Designing a minibinder against thioredoxin

The target is a thioredoxin from Gammaproteobacteria.

Target sequence: MGIDGERYISGDNMKSLLKFEADWCGPCQQLKPIVKQHISDHPDVVLDTVNVDDPQRADLVVEHGVRAIPTLVLLEDGEVKARHQSTLPAPQLDVFVSQ

Starting binder: GEEEEEEEDDEEFIELLKEFAKELKENGLEWLVELLLEFLKRGKSREYIVYILAIHLDDEDAEAFWDEAEERGMSPKEMLKALRRIWREKAKKG

Backbone model:
Amino acid sequence: MGIDGERYISGDNMKSLLKFEADWCGPCQQLKPIVKQHISDHPDVVLDTVNVDDPQRADLVVEHGVRAIPTLVLLEDGEVKARHQSTLPAPQLDVFVSQ
Amino acid sequence: GEEEEEEEDDEEFIELLKEFAKELKENGLEWLVELLLEFLKRGKSREYIVYILAIHLDDEDAEAFWDEAEERGMSPKEMLKALRRIWREKAKKG
Repeated sequence: MGIDGERYISGDNMKSLLKFEADWCGPCQQLKPIVKQHISDHPDVVLDTVNVDDPQRADLVVEHGVRAIPTLVLLEDGEVKARHQSTLPAPQLDVFVSQ
Repeated sequence: GEEEEEEEDDEEFIELLKEFAKELKENGLEWLVELLLEFLKRGKSREYIVYILAIHLDDEDAEAFWDEAEERGMSPKEMLKALRRIWREKAKKG
């Protein structure tokens, strides 16, 4: 039974979006407001932003085979569902996250 | 055998990295050298060092680098040599 029905639709699907970026990355700056708006519109999606220049998080770069930024990795219940390299417009982000 | 070979590769990798870092500093990329030093202080492998250098390339250069590295089965030392070459070419344009 849901503790707070308003917090969770069902609690069965945990979608996470890993966003790999860096401060010096121009396309990353373009993607930032797009992702921020998507997360605002879809509170069931958890955003984890990974700065590739952060030594504490850099192991994730290798773990997920990230070779270019920005890169988005869609996780559902802890499993990789999809990956996308480079920036993308909001409609394409909606399609990507809906997988 | 393998232990001696690894120690020689580590020494060669470190010497190459030192020369590369000097070149990076001379070209205004001291911030990248500081990042690499932080990774080394944290005990990150030679592979992580290579990944960080590669991800700071332009997308086209990074893609070409990884395609070549995979095709040739490059070692971390070989990858560092290739990265140094790419950065040297970028510096020549200045």

Every structure and binding outcome described here is a computed prediction, not a measurement.

1. Is the pair of binder substitutions Lys44Arg and Asp59Lys bad news for binding? Yes, it is predicted to do worse than the template, the best design so far, which for now is the starting binder. In the template, Lys44 reaches from a loop to form a salt bridge with the target's Asp59, while the binder's own Asp59, on helix 4, grazes target Ala68 and Ile69. One substitution keeps its charge and the other reverses it, but the variant cannot be placed reliably on the target, and either could be responsible.

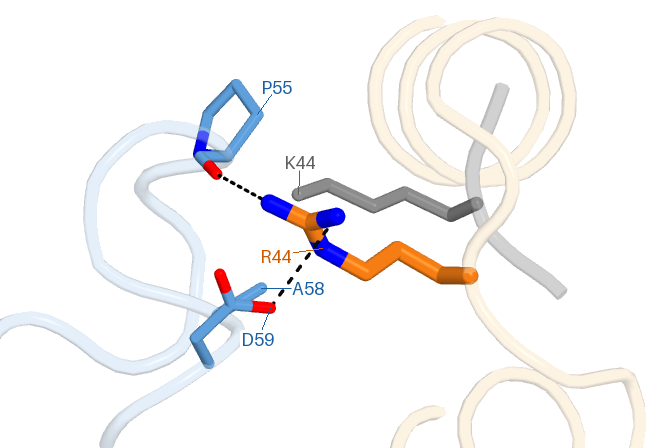
Lys44Arg beside target Pro55, Ala58 and Asp59, with the old side chain in gray, the new one in orange and target residues in blue. Dashes in these pictures mark polar contacts in a single prediction; the text goes by what most predictions agree on, which may be fewer bonds.

2. Are Phe39Met and Ile55Ala likely to strengthen binding? No, they are predicted to weaken it. Phe39 on binder helix 2 rests against target Pro55 and Ala58, and Ile55 on helix 3 against target Val66, Arg67 and Ile69. Trading a rigid ring for a flexible chain while trimming isoleucine to a methyl group may cost too much nonpolar packing, though the variant's position is uncertain.

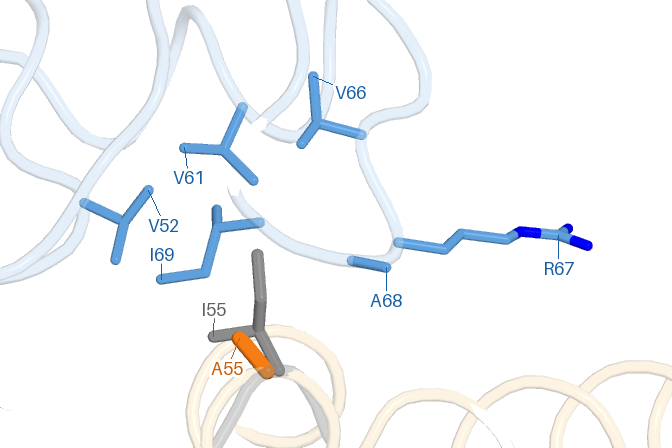
Ile55Ala overlaid on the template's pose, near target Val66, Arg67 and Ile69.

3. What are Phe39Tyr and Ile55Lys likely to do to binding? Diminish it, the prediction says. The same two nonpolar binder positions now carry a hydroxyl and a positive charge, and no convincing complex emerges. Lysine would plausibly sit badly between the target's Val66, Ile69 and positively charged Arg67, but this step cannot separate its effect from the tyrosine's.

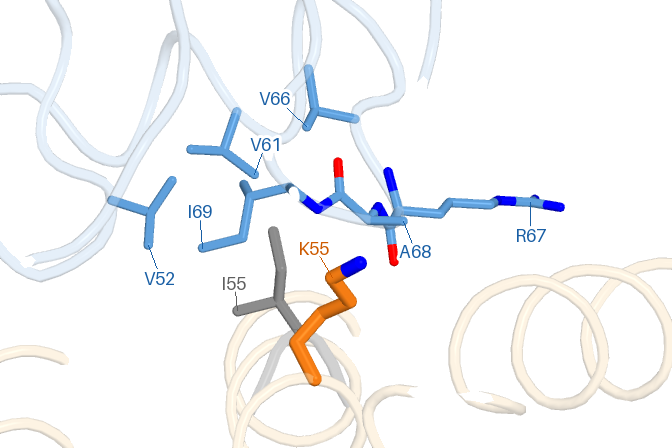
Ile55Lys overlaid on the template's pose, near target Val66, Arg67 and Ile69.

4. For the His56Trp variant, which way does predicted binding move? Downward. His56 on binder helix 3 lies against target Trp24 and hydrogen bonds to both Trp24 and Asp53. Tryptophan is bulkier and has no ring nitrogen that can accept a hydrogen bond. This substitution alone leaves the binder without a dependable placement, suggesting that the site suits a compact, polar ring.

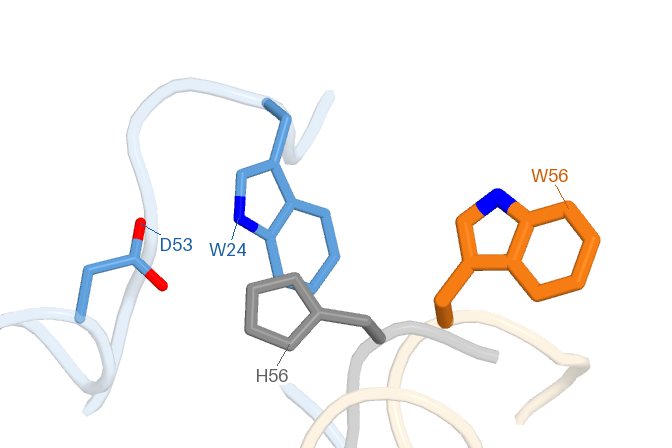
His56Trp beside target Trp24 and Asp53.

5. Is it correct to say that Glu38Lys with Glu60Lys outperforms the template? No, it is predicted to underperform. Glu38 on binder helix 2 leans on target Pro55, while Glu60 on helix 4 has no lasting contact. Two charge reversals could disturb the binder's own helices or its attraction to the target, but the modelled complex is too uncertain to tell.

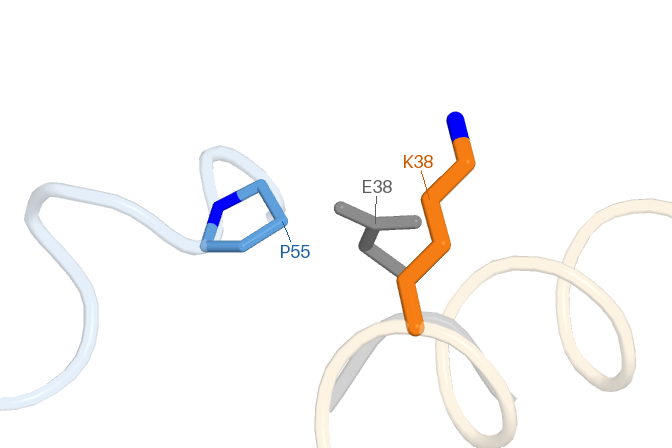
Glu38Lys overlaid on the template's pose, beside target Pro55.

6. Would His56Lys together with Trp66Tyr be bad news for binding? Yes, predicted binding falls, and the binder has no clear resting place. Lysine might seem a natural partner for target Asp53, but it cannot reproduce the histidine ring against target Trp24. On binder helix 4, tyrosine offers target Arg67 a smaller face than Trp66 does. Both losses may contribute.

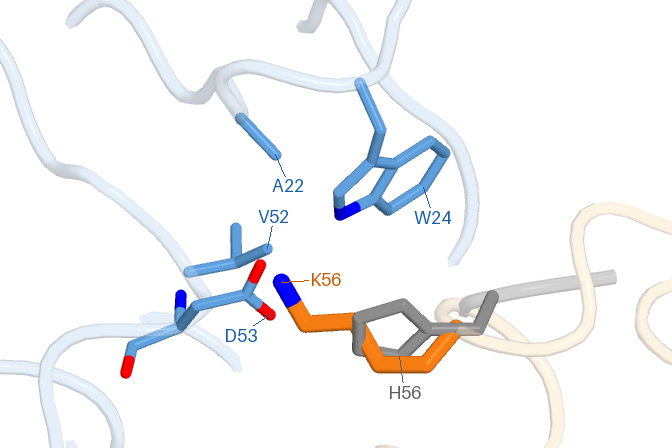
His56Lys overlaid on the template's pose, near target Trp24, Val52 and Asp53.

7. Is Asp59Ser likely to strengthen binding? No, it is expected to weaken it. The binder's Asp59 only brushes target Ala68 and Ile69, yet replacing it is enough to make the binding arrangement uncertain. So faint a contact does not explain the result. The negative charge, also removed in step 1, may matter in its own right.

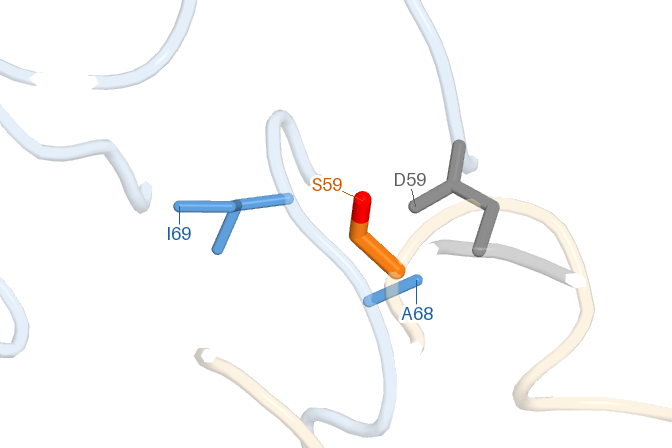
The binder's Asp59Ser beside target Ala68 and Ile69.

8. What are Arg42Gln and Ile55Val likely to do to binding? They are predicted to reduce it. Arg42 on binder helix 2 lies along target Pro55, and glutamine is shorter and uncharged. Valine keeps position 55 nonpolar but has less reach toward target Val66 and Ile69. Looser packing is a reasonable guess, with no trustworthy model of the variant complex to confirm it.

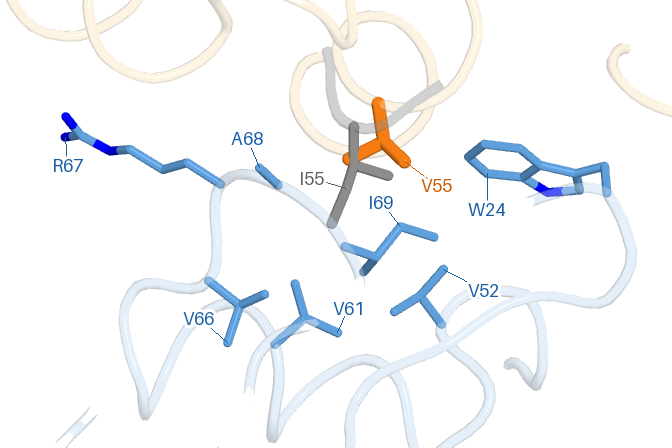
Ile55Val overlaid on the template's pose, among target residues including Trp24, Val52, Val66 and Ile69.

9. With Trp66Phe alone, in which direction does binding change? Downward, in the prediction. The binder's Trp66 lies against target Arg67, and a broad, electron-rich indole is generally a better partner for arginine than a plain phenyl ring. That may be why the variant finds no well-defined position despite staying aromatic.

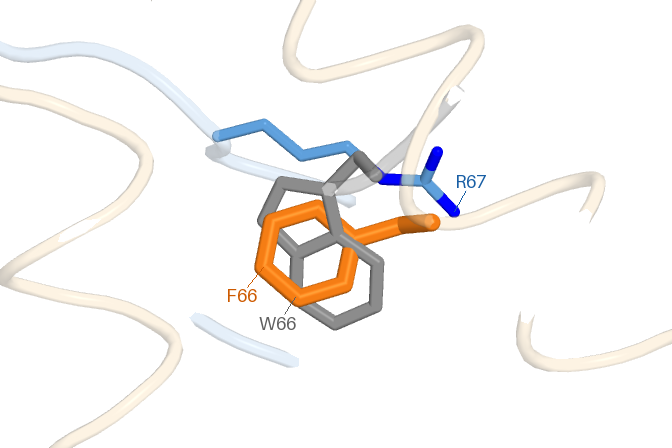
Trp66Phe beside target Arg67.

10. Does Trp66Ile outperform the template? No, its computed binding is poorer. Isoleucine is hydrophobic but gives target Arg67 no flat face, and the complex is again ill-defined. Together with step 9, this suggests that binder position 66 benefits from tryptophan's size and shape. The starting binder remains the template.

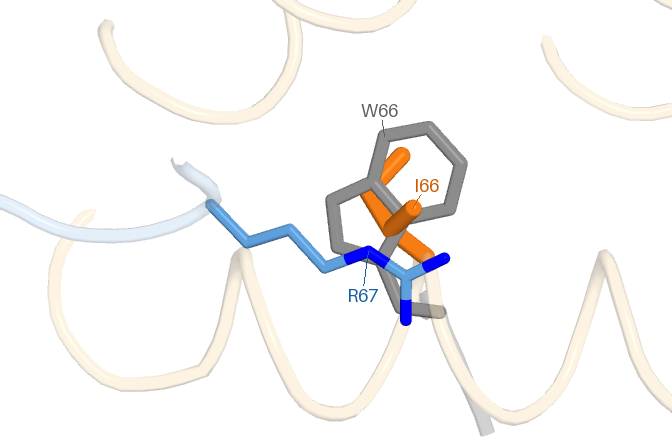
Trp66Ile overlaid on the template's pose, beside target Arg67.

11. Is Tyr51Leu with Glu70Asp bad news for binding? No, it is very good news: predicted binding improves greatly, and both substitutions enter the template. On binder helix 3, Tyr51 touches target Val62, whereas Leu51 reaches both Val61 and Val62, perhaps because a branched aliphatic chain nests better among valines. On helix 4, the shorter Asp70 keeps the salt bridge to target Arg67. Elsewhere, binder Phe39 picks up target Asp54, and binder Lys44 now meets target Ala58 and hydrogen bonds to the backbone of Pro55. The interface seems to resettle, and neither substitution can take sole credit.

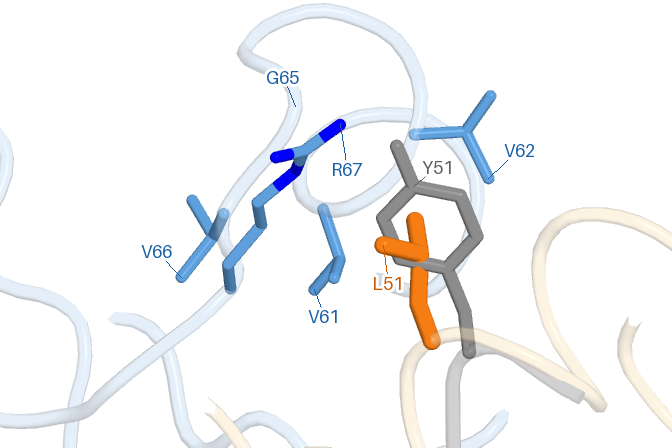
Tyr51Leu near target Val61, Val62, Val66 and Arg67.

12. Is Lys44Leu likely to strengthen binding? Yes, it is predicted to, and it joins the template. This binder loop position gives up its hydrogen bond to the backbone of target Pro55 and instead nestles against both Pro55 and Ala58. Those residues are nonpolar, which probably suits leucine. The binder also gains contacts from Glu47 to target Val62 and from Leu51 to target Arg67, while Phe39 draws back from target Asp53 and Asp54.

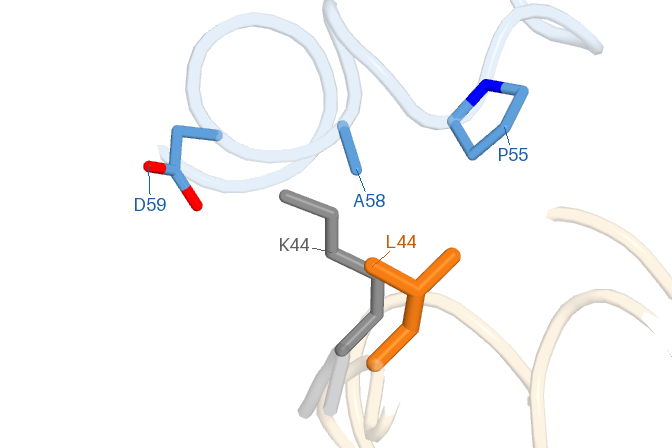
Lys44Leu beside target Pro55, Ala58 and Asp59.

13. What are Gly1Pro and Glu38Lys likely to do to binding? Lower it, according to the model, so neither is kept. The binder's first residue has no stable target contact in either form. Glu38 has none in this template either, and Lys38 only skims target Pro55. Meanwhile, binder Leu51 loses its hold on target Arg67, an indirect change that may account for some of the decline.

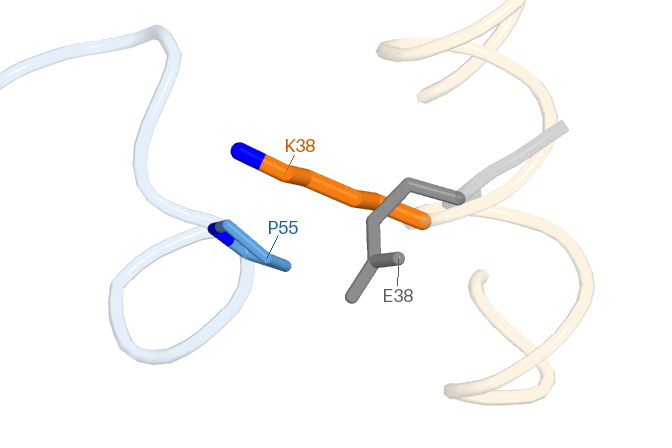
Glu38Lys beside target Pro55.

14. For Glu6Ser with Met79Gln, which way does predicted binding go? Downward, and the template stays. These positions, on binder helices 1 and 5, do not engage the target before or after. Even so, binder Glu47 loses target Val62 and binder Leu51 loses target Val61. The substitutions may alter how the fold supports helix 3.

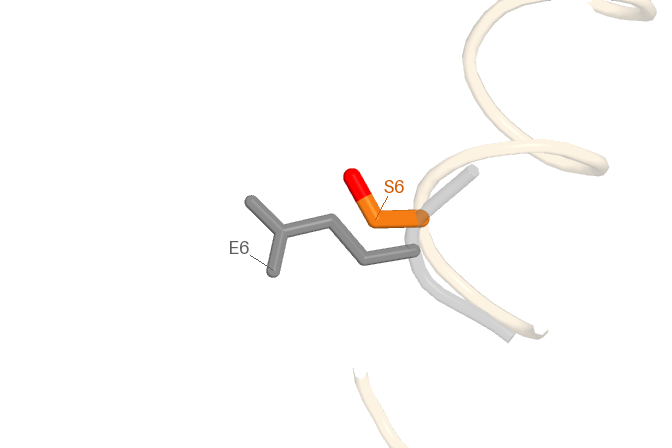
Glu6Ser, with the template overlaid on the variant's pose and no target residue close enough to draw.

15. Is it fair to say that Leu35Ile with Phe39Leu outperforms the template? No, it is predicted to fall short and is set aside. On binder helix 2, position 35 just grazes target Asp53 with either side chain. Phe39 also only brushes Asp53 in this template, whereas Leu39 settles against target Pro55. The contacts do not explain the decline, and they show that an added contact need not mean a better design.

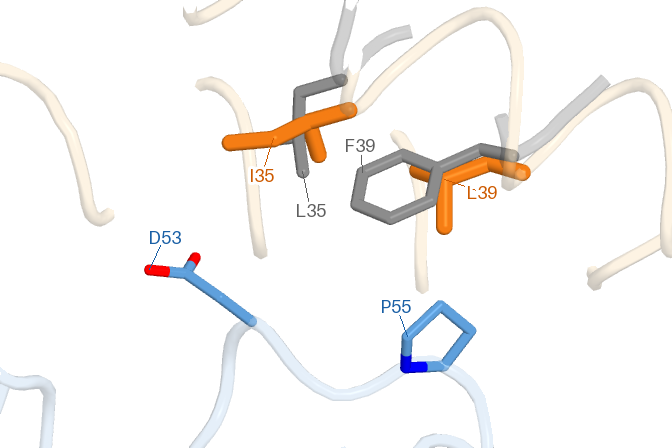
Phe39Leu and Leu35Ile beside target Asp53 and Pro55.

16. Are Leu51Val and Asp70Ala bad news for binding? Yes, very: predicted binding drops sharply, and the template is unchanged. Binder Leu51 presses against target Val61, Val62 and Arg67, while the shorter valine hardly reaches Val61 and Val66. Ala70 cannot form the salt bridge to target Arg67, and binder Leu44 loses target Ala58. The binder's Asp67 takes up a salt bridge with Arg67 and its Phe39 meets target Asp53, but these apparently do not compensate. As in step 11, positions 51 and 70 change together, so their shares are unknown.

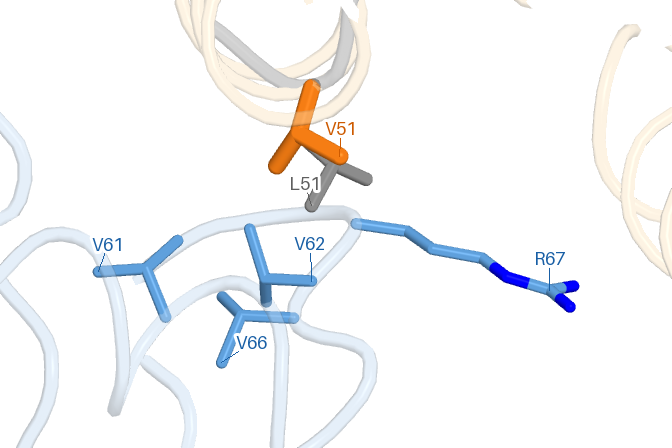
Leu51Val near target Val61, Val62, Val66 and Arg67.

17. Are Lys18Arg and Ala21Ile likely to strengthen binding? Yes, the prediction improves, and both are carried into the template. They sit on binder helix 1, and neither has a persistent target contact before or after, so the interface offers no explanation. A larger hydrophobic residue at position 21 might firm up the fold, but that is conjecture, and the arginine could matter as much.

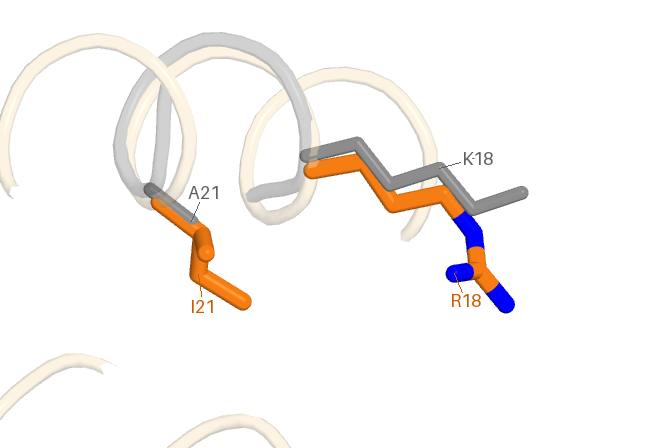
Lys18Arg and Ala21Ile, with no target residue close enough to draw.

18. What are Glu38Lys and Ala82Leu likely to do to binding? They are expected to diminish it, and neither is kept. Lys38 lies against target Pro55, which Glu38 only skims, and binder Ile52 gains target Asp53. Position 82 on helix 5 stays out of the interface. These contacts do not account for the loss. Glu38Lys also appears in the poorer variants of steps 5 and 13, which casts suspicion on it, although it is never tested alone.

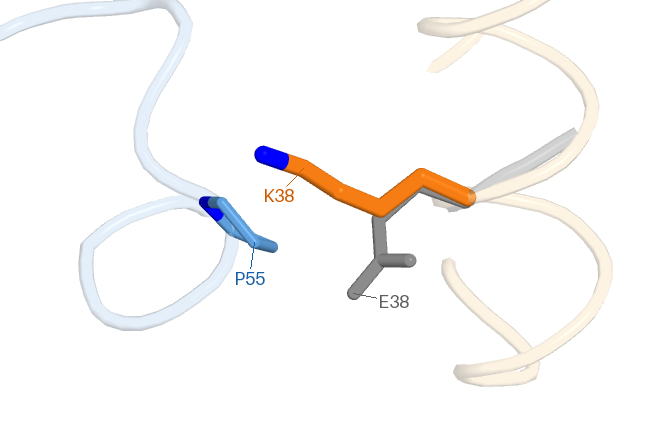
Glu38Lys next to target Pro55.

The best design is the template from step 17. It carries Lys18Arg, Ala21Ile, Lys44Leu, Tyr51Leu and Glu70Asp, has a confidently modelled interface, and is predicted to bind far better than the starting binder.

Final binder: GEEEEEEEDDEEFIELLREFIKELKENGLEWLVELLLEFLKRGLSREYIVLILAIHLDDEDAEAFWDEADERGMSPKEMLKALRRIWREKAKKG

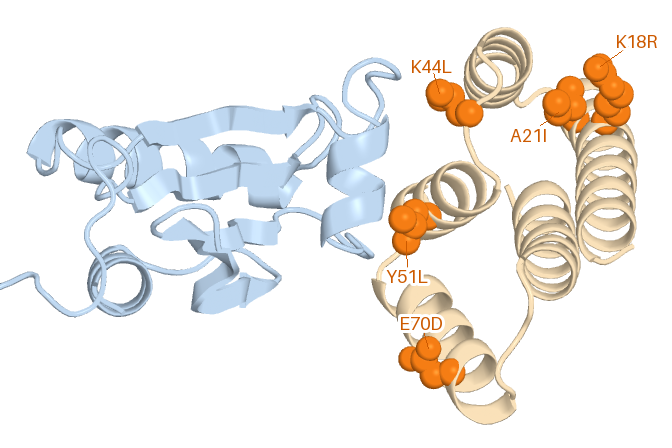
The whole final complex, with the target in pale blue, the binder in pale orange and side chains that differ from the start as orange spheres.

For this target, the predictions favor a helix that lays nonpolar side chains across a valine-rich patch. Binder Tyr48 covers target Ala58, Val61 and Val62 and hydrogen bonds to the backbone of Val52. Binder Leu51 meets target Val61, Val62 and Arg67, and binder Ile55 spans target Trp24, Val52, Val66, Arg67 and Ile69. Binder Glu47 and Ile52 add packing against target Val62 and Val52, respectively. Nearby, binder Phe39, Arg42 and Leu44 gather around target Pro55, with leucine favored over lysine at position 44.

Around that patch, the predictions favor more specific chemistry. Histidine at binder position 56 rests on target Trp24 and hydrogen bonds to Asp53, which binder Leu35 also touches. Target Arg67 is best served by tryptophan at binder position 66 and an acidic side chain at 70.

The clearest things to avoid, each predicted to hurt on its own, are tryptophan at binder position 56, serine at 59, and phenylalanine or isoleucine at 66. Paired substitutions argue more tentatively against shrinking Leu51 or Ile55, putting lysine at 38 or 55, replacing Phe39, or removing the charge at 70. Positions away from the interface move predicted binding in both directions, so they should not be treated as free to change.